Mutating a nanobody against a bacterial rhodanese-related sulfurtransferase

A loop tryptophan was the landmark of this site on the target, a bacterial rhodanese-related sulfurtransferase. Around it lay leucines and histidines, along with acidic residues in loops and a pair of arginines on a strand. The binder was a 126-residue nanobody (VHH).

Target sequence: MDALQELQRWYRSQCDGDWEHGCGVEIGTLDNPGWRVSINLVDTDLAEQPFAEVQRLEHETDWIHCRVRDGKWEGHGGPFMLEEILRTFLAWAAQSQTV

Starting nanobody: QVQLQESGGGLVMTGGSLRLSCAVSGRTFIIATIAWFRQAPGKEREFVSGMKWGSGSTYSADSVKDRFTISRDKTKNTVYLQMNSLKPEDTAVYYCAAALPWDSDGYGWSSDYAYWGQGTQVTVSS

A model of the two together, with the target as the first chain:
């Protein structure tokens, strides 16, 4: 499944009339350059789900760092890493939905 | 992952000038901001001047913004602090520090900075 489509489905599944008004998903660029993804976990089904930090910092264009902190899932990465950041989140989010 | 080494400190007369250097090495591509801090004896460490690593945009504390200039030489991975019109109250240990994108944007709070140099002493005499 396309990462963007899967993110949209997850986002829609968390909308309850309140959560989405607090900037539930934010995607932006870094000065480095690169990408930042911030996803609000408070009052979602992921709020208490543990996440093992992901860190690969070997290459200027392909670096990635993902963690949960202060009620948010945060991913940062190099210019080519936006899709990898999103797939890292979505793989983790899918663990809570396994039947 | 990032190493910082300050140099260029020393003794200088009131009204004089001094240029500090900070050699930056390691995984420099993850740096969000480089900044200078200082700590006088018996005082808290305070922000002096900072620069975004990519764009080169700068910000300085009001107390020094007319006298101190932060700059960078990208070919040497070196950050400078040009200090002009020095006063005795500028006497301190000066530190170079680096902030990472996932810790903070790296403004005026020392807790926003993950990597620190060892410091270089600046002494301004009458």
């Amino acid at each position: 499944m396309d990462a963007l489509q899967e993110l949209q489905r997850w986002y829609r599944s968390q909308c309850d009339g309140d959560w989405e008004h607090g900037c539930g998903v934010e995607i932006g660029t870094l000065d480095n350059p690169g990408w930042r993804v911030s996803i609000n976990l408070v009052d979602t089904d992921l709020a208490e789900q543990p996440f093992a930090e992901v860190q690969r910092l070997e290459h200027e264009t392909d670096w990635i760092h993902c963690r949960v902190r202060d009620g948010k899932w945060e991913g940062h990465g190099g210019p080519f890493m936006l899709e990898e950041i999103l797939r890292t989140f979505l793989a983790w989010a899918a663990q809570s939905q396994t039947v | 992952q990032v190493q910082l080494q300050e140099s260029g400190g020393g003794l200088v007369m009131t009204g004089g000038s001094l240029r500090l250097s900070c050699a930056v090495s390691g995984r420099t591509f993850i740096i969000a901001t480089i900044a200078w801090f200082r700590q006088a004896p018996g005082k808290e460490r305070e922000f002096v001047s900072g620069m975004k690593w990519g764009s080169g945009s700068t910000y300085s504390a009001d107390s020094v913004k007319d006298r101190f200039t932060i700059s960078r030489d990208k070919t040497k991975n070196t950050v400078y602090l040009q200090m002009n019109s020095l006063k005795p109250e500028d006497t301190a240990v000066y530190y170079c520090a680096a902030a990472l994108p996932w810790d903070s944007d790296g403004y005026g709070w020392s807790s926003d900075y993950a990597y620190w140099g060892q410091g270089t002493q600046v002494t301004v005499s009458s």

All structures and binding outcomes here were computed, and none was measured. A script chose the mutations and applied each set to the best design so far, which I call the template. Numbering runs sequentially along each chain and follows no antibody scheme. Mutations are always in the nanobody.

1. The first mutant changed CDR1 with F29->W, I30->L and I31->N. F29 had rested against target L57, H59, E60 and the landmark W63, and I30 against target L57, while the backbones of F29 and I31 hydrogen-bonded to target N32. The set likely made the nanobody a much looser binder than the template. No reliable pose emerged, so the new contacts were unknown. Tryptophan may have been too bulky for the space phenylalanine filled, but either of the other mutations could have been responsible.

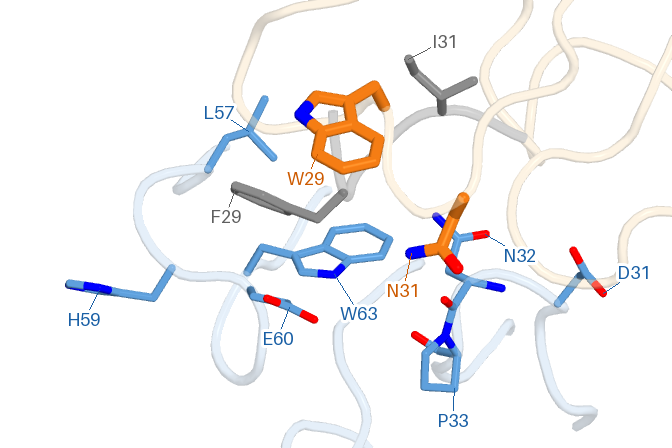
F29->W and I31->N laid onto the template's pose, with old side chains in gray, new ones in orange and target residues, including N32, L57 and W63, in blue. Throughout, dashed lines are the polar contacts of just the one model drawn; a bond that most other predictions lack is treated as absent in the text.

2. I30->R, K52->R and P101->I put a mutation in each CDR. I30 had touched target L57, K52 had leaned on target D31, and P101 had sat against target L30 and H76. The combination was likely a large setback, and the nanobody could not be placed with confidence. Putting a charged arginine where isoleucine had met a leucine was a plausible cause, though it was never tested alone.

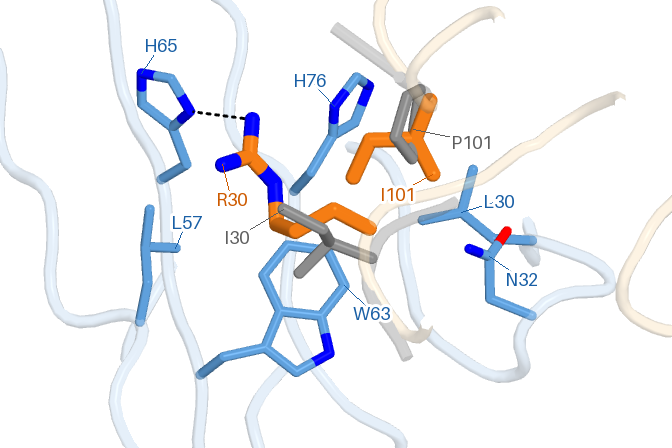
P101->I and I30->R, shown with target L30, L57, W63 and H76.

3. Next came R27->H, A32->Y and D103->P. In CDR1, R27 had lain along target L57, hydrogen-bonded to its backbone and formed a salt bridge with target E58, while A32 only grazed target N32. In CDR3, D103 had paired with target R67 and R69. A great deal of predicted affinity was lost, and the binding geometry was uncertain. Proline cannot replace an aspartate's charge and also restricts the backbone, so it may have cost both the salt bridges and the local loop shape.

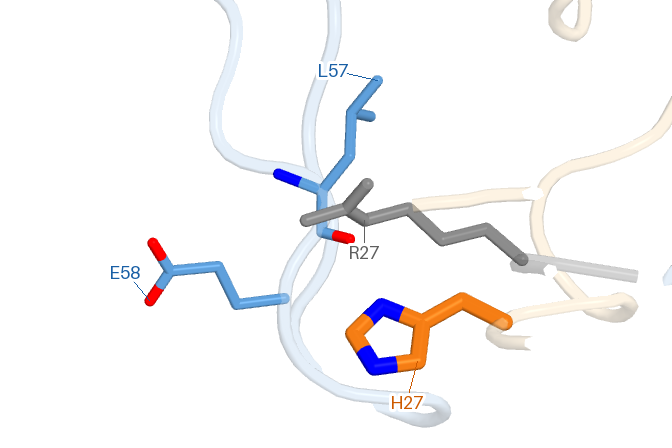
R27->H beside target L57 and E58.

4. This mutant combined W53->T and S55->D in CDR2 with D103->H. W53 had hardly reached target D31, S55 had hydrogen-bonded to it through both backbone and side chain, and D103 had engaged target R67 and R69. These mutations likely loosened binding relative to the template. There was no trustworthy pose, but the charges suggested a reason: an acid had been added near a target acid, and another removed from beside the target arginines.

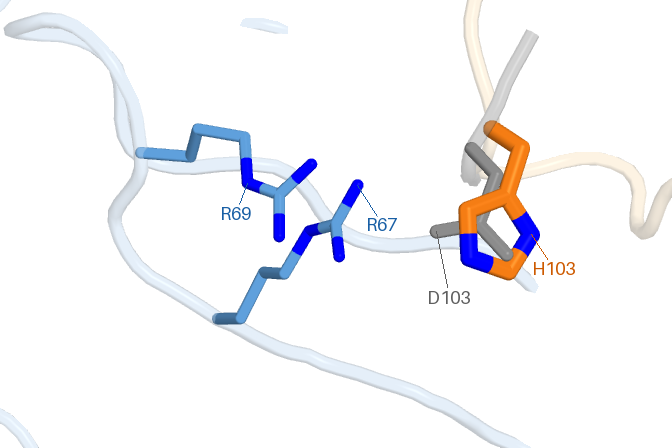
D103->H with target R67 and R69.

5. A32->K and S55->G replaced a residue that brushed target N32 and one that hydrogen-bonded to target D31. The pair was likely a setback. Here the model could be read: K32 still only brushed target N32, and G55 made no lasting contact. Nanobody G54 also lost its backbone hydrogen bond to target D31, although K52 gained a salt bridge to that aspartate. The new ion pair apparently did not repay the lost hydrogen bonds, and glycine may have left CDR2 more flexible.

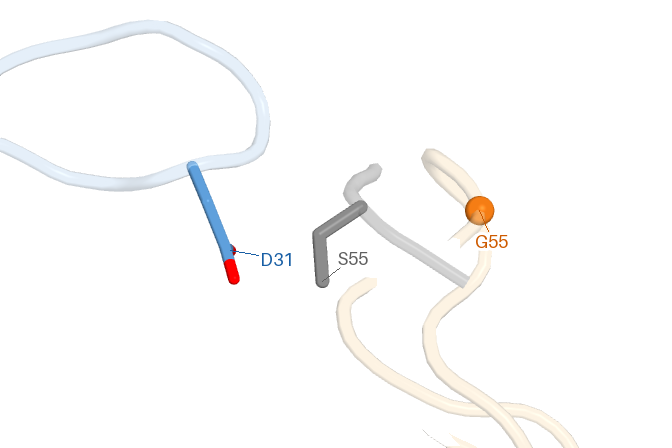
S55->G next to target D31.

6. K52->H, G54->R and W102->L were tried together. K52 had touched target D31, and the G54 backbone had hydrogen-bonded to it. W102, in CDR3, had nestled among target L57, W63, H65 and H76, with a hydrogen bond to target H65 and another from its backbone to target R67. Computed affinity fell sharply, and no dependable complex was obtained. Leucine has neither the broad face nor the ring NH of tryptophan, which made it a natural suspect, although the CDR2 mutations may have contributed.

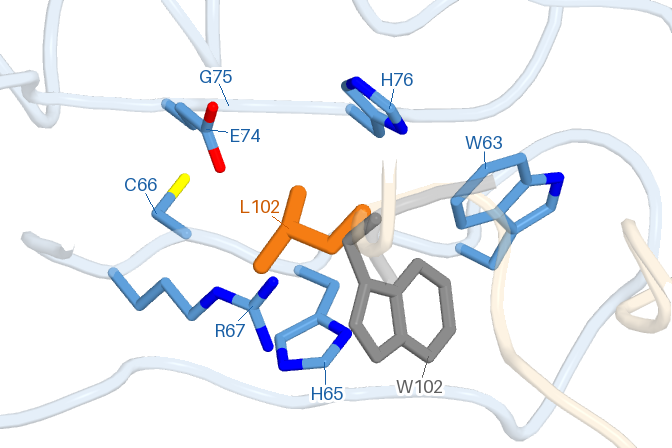
W102->L among target W63, H65, R67 and H76.

7. The next set was S55->V, P101->H and D103->Y. The old residues had supplied, respectively, hydrogen bonds to target D31, packing against target L30 and H76, and salt bridges to target R67 and R69. The result was likely a far looser binder than the template. Its contacts could not be assigned. Valine has no hydroxyl and tyrosine no negative charge, so polar interactions were probably given up in separate parts of the site at once.

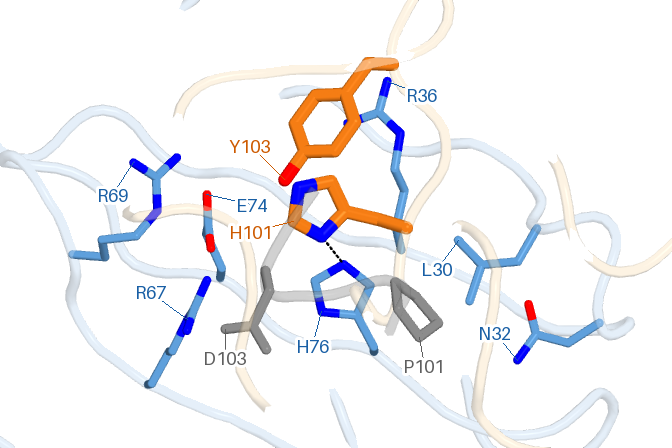
P101->H and D103->Y, with target L30, R67, R69 and H76.

8. G54->S and S57->K in CDR2 were joined by D105->S in CDR3. G54 had made its backbone hydrogen bond to target D31, S57 had no consistent partner, and D105 had formed a salt bridge with target R36. This was likely a setback, with the pose left unresolved. Losing the salt bridge could have mattered, as could replacing a loop glycine, since glycine allows backbone angles that strain other residues.

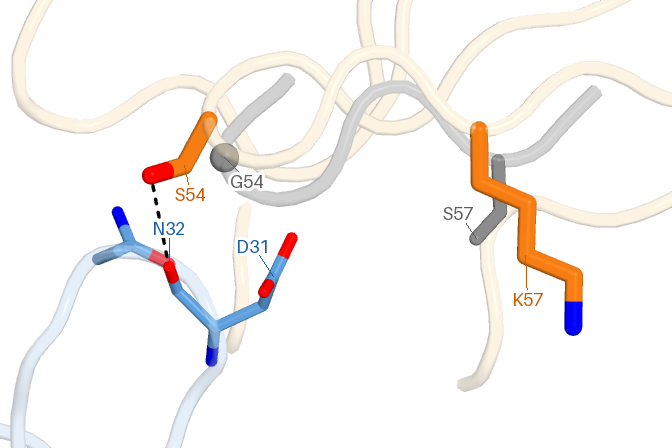
G54->S and S57->K, shown with target D31 and N32.

9. G54->S and D105->S appeared again, now with A99->R in CDR3. G54 and D105 had contacted target D31 and R36, whereas A99 had no regular contact with the target. Much predicted affinity was lost, and again no pose was convincing. The drop was larger than in mutant 8, which suggested that R99 was harder to accommodate than K57. A long, charged side chain at the base of CDR3 might have disturbed the loop.

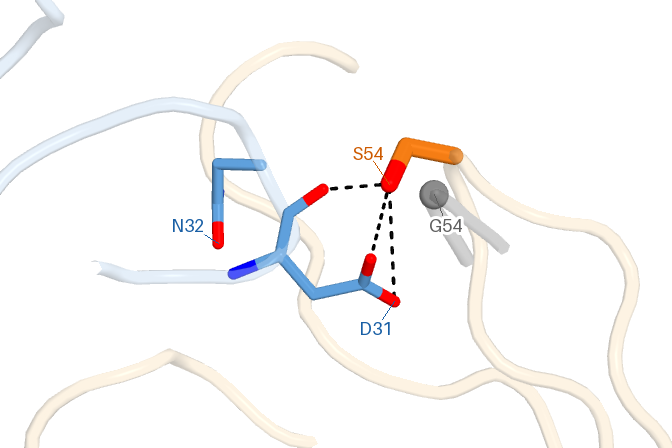
G54->S near target D31 and N32.

10. R27->Y, F29->Y and P101->Y were made on what was still the starting nanobody. R27 had engaged target L57 and E58, F29 had lain against target L57, H59, E60 and W63, and P101 against target L30 and H76. The tyrosines likely made it a tighter binder, and this mutant became the template. Y27 lay against target L57 and E58 without the old salt bridge or hydrogen bond. Y29 hydrogen-bonded to the backbone of target L57, E58 and H59 while resting on H59, E60 and W63. Y101 contacted target L30, W63 and H76, and hydrogen-bonded to target D31 and, through its backbone, to H76. In exchange, the backbone bonds from nanobody positions 29 and 31 to target N32 disappeared, as did the bonds from the G54 backbone and S55 side chain to target D31. Tyrosine's combination of ring and hydroxyl probably suited this mixed surface, though no single mutation could be credited.

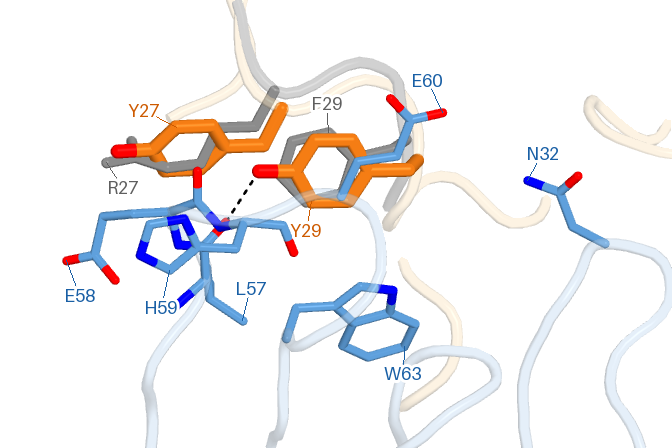
F29->Y and R27->Y alongside target L57, E58, H59, E60 and W63.

11. Y27->R and Y29->F restored the original CDR1 and were accompanied by W102->F. The tyrosines had lined the target loop from L57 to E60, and W102 had sat among target L57, W63, H65 and H76. This was likely a major setback, and the mutant found no well-defined position on the target. Phenylalanine lacks the hydroxyl of Y29 and is smaller than W102. Both differences could have hurt, and the reversions prevented a clean reading of position 102.

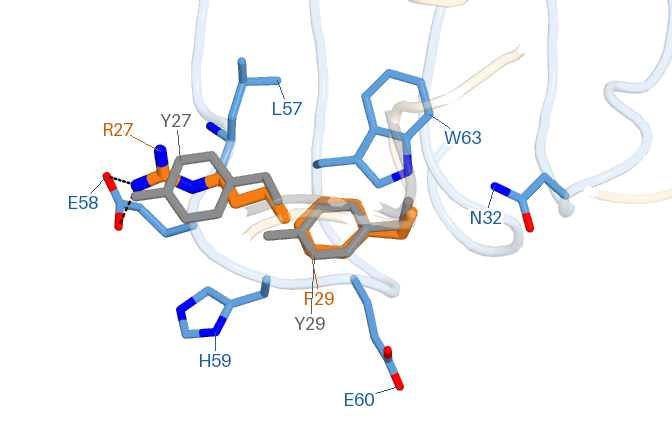
Y29->F and Y27->R, with target L57, E58, H59, E60 and W63.

12. Y29->N, G54->H and Y101->Q came next. Y29 had bonded to the target loop backbone and Y101 to target D31 and H76, and both had touched target W63. By now G54 only skimmed target D31 and N32. Affinity was predicted to drop steeply, with no credible pose to inspect. Amides can form hydrogen bonds but offer much less packing surface than aromatic rings, so polarity alone may have been insufficient at these positions.

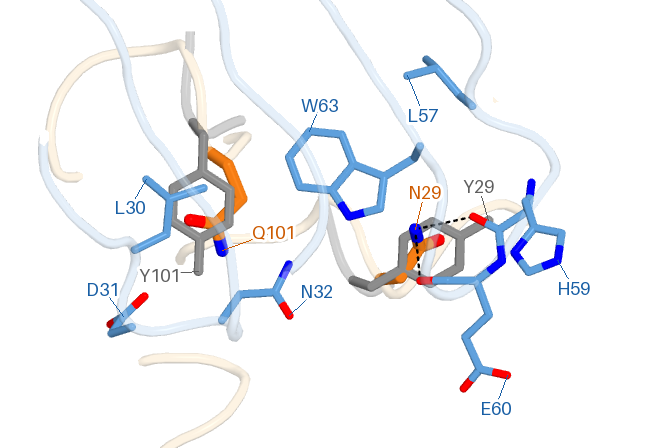
Y29->N and Y101->Q, shown with target L30, D31, L57 and W63.

13. T33->I in CDR1 was paired with S104->D in CDR3. T33 had no persistent target contact, and S104 only just reached target R69. The pair likely made binding much looser than in the template. The modelled placement was unreliable, and the old contacts did not explain so large an effect. An indirect change in how the loops were supported was possible, but that was only a guess.

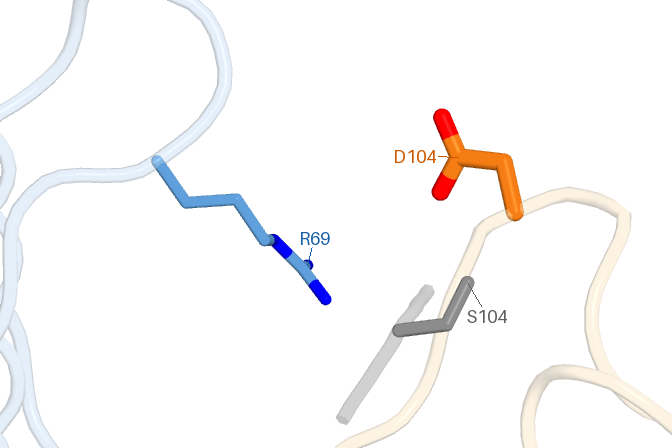
S104->D laid onto the template's pose, with target R69.

14. This mutant carried Y27->N, Y29->L and S104->D. Y27 had covered target L57 and E58, Y29 had combined hydrogen bonds to the target backbone with packing against H59, E60 and W63, and S104 had grazed target R69. It was likely a severe setback, and the new interface could not be determined. Removing both CDR1 tyrosines seemed the simplest explanation, since leucine kept hydrophobicity at 29 but offered neither a flat ring nor a hydroxyl.

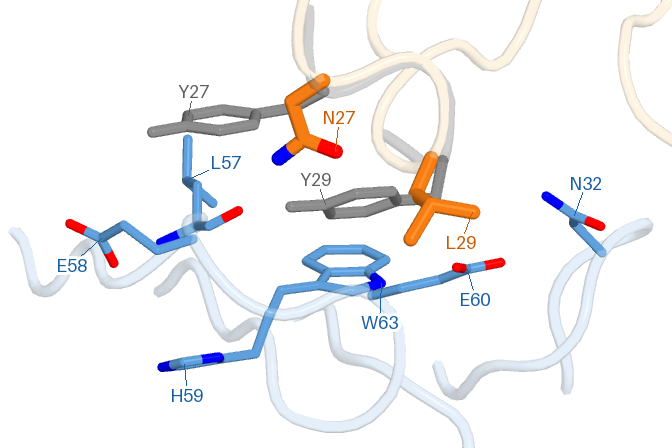
Y29->L and Y27->N overlaid on the template's pose near target L57, E58, H59 and W63.

15. Y29->D was combined with G54->S. Y29 had held the target loop beside W63, while G54 made only glancing contact with target D31 and N32. A large loss of affinity was predicted, and no clear binding mode remained. Aspartate would have removed the ring and brought negative charge toward target E58 and E60. Still, G54->S had also been present in mutants 8 and 9, so it could have shared the blame.

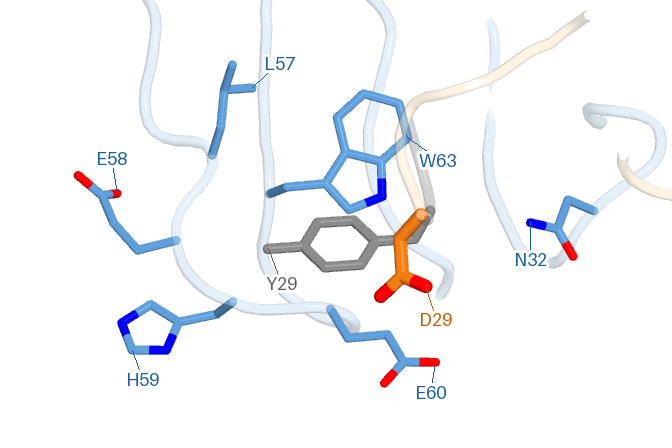
Y29->D with target L57, E58, H59, E60 and W63.

16. K52->R in CDR2 came with G108->V in CDR3. In this template K52 scarcely touched target D31, and G108 had no stable target contact. The pair was likely an improvement and became the new template. R52 formed a salt bridge with target D31, while V108 still had no regular partner. Arginine's longer reach and broad guanidinium group probably suited the carboxylate, though valine might have helped by stiffening CDR3. K52->R had also been in mutant 2, a reminder that a poor combination does not condemn each of its members.

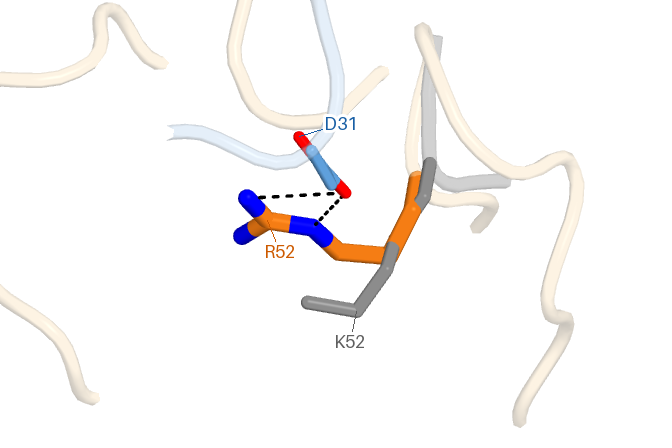
K52->R beside target D31.

17. A99->I, S104->D and W109->S all fell in CDR3. Neither A99 nor W109 had consistently touched the target, and S104 had only brushed target R69. Predicted affinity was gained, and these mutations were kept. None of the new residues made a lasting target contact, but nanobody D103 regained the salt bridge to target R69 seen in the starting design. The benefit was therefore probably indirect, perhaps through loop shape. S104->D had appeared in mutants 13 and 14, so either its companions caused those losses or its effect depended on context.

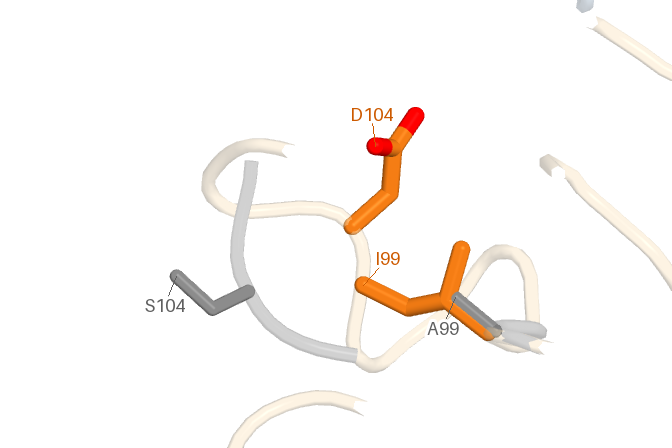
S104->D and A99->I, with the previous nanobody laid onto the new pose and no target residue close enough to draw.

The best design was mutant 17, which carried R27->Y, F29->Y, K52->R, A99->I, P101->Y, S104->D, G108->V and W109->S. It was predicted to bind far better than the starting nanobody, and its interface was modelled with confidence.

Final nanobody: QVQLQESGGGLVMTGGSLRLSCAVSGYTYIIATIAWFRQAPGKEREFVSGMRWGSGSTYSADSVKDRFTISRDKTKNTVYLQMNSLKPEDTAVYYCAAILYWDDDGYVSSSDYAYWGQGTQVTVSS

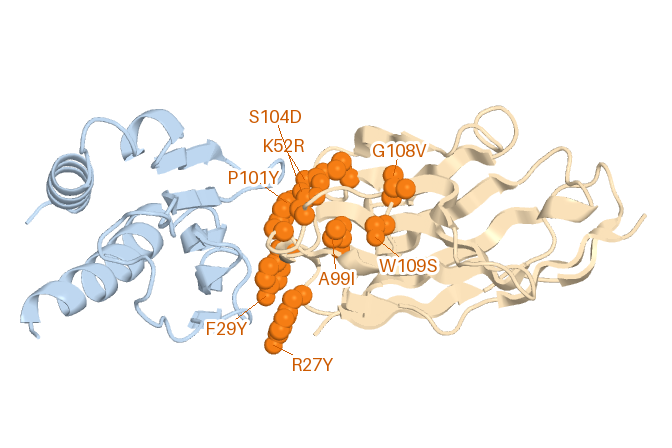
The whole final complex, with the target in pale blue, the nanobody in pale orange and side chains that differ from the start as orange spheres.

For this target, the predictions favored aromatic side chains gathered around W63. Nanobody Y29 touched that tryptophan and hydrogen-bonded to the backbone of target L57, E58 and H59. Y101 packed against target L30, N32, W63 and H76 and bonded to D31, while W102 lay among target L57, W63, H65 and H76. Hydrophobic I30 added contact with target L57 and W63, and Y27 covered target L57 and E58. Around this cluster the predictions favored complementary charges, with an arginine at nanobody position 52 facing target D31 and an aspartate at 103 facing target R67 and R69.

They disfavored mutants that put tryptophan or a nonaromatic residue at nanobody position 29, shrank W102, removed the acid at 103, or replaced G54 or S55. Every mutant carried several mutations, so these preferences were inferred from combinations. The pattern they supported was to keep the aromatic cluster, use tyrosine where its hydroxyl could reach a partner, and match the charges around it.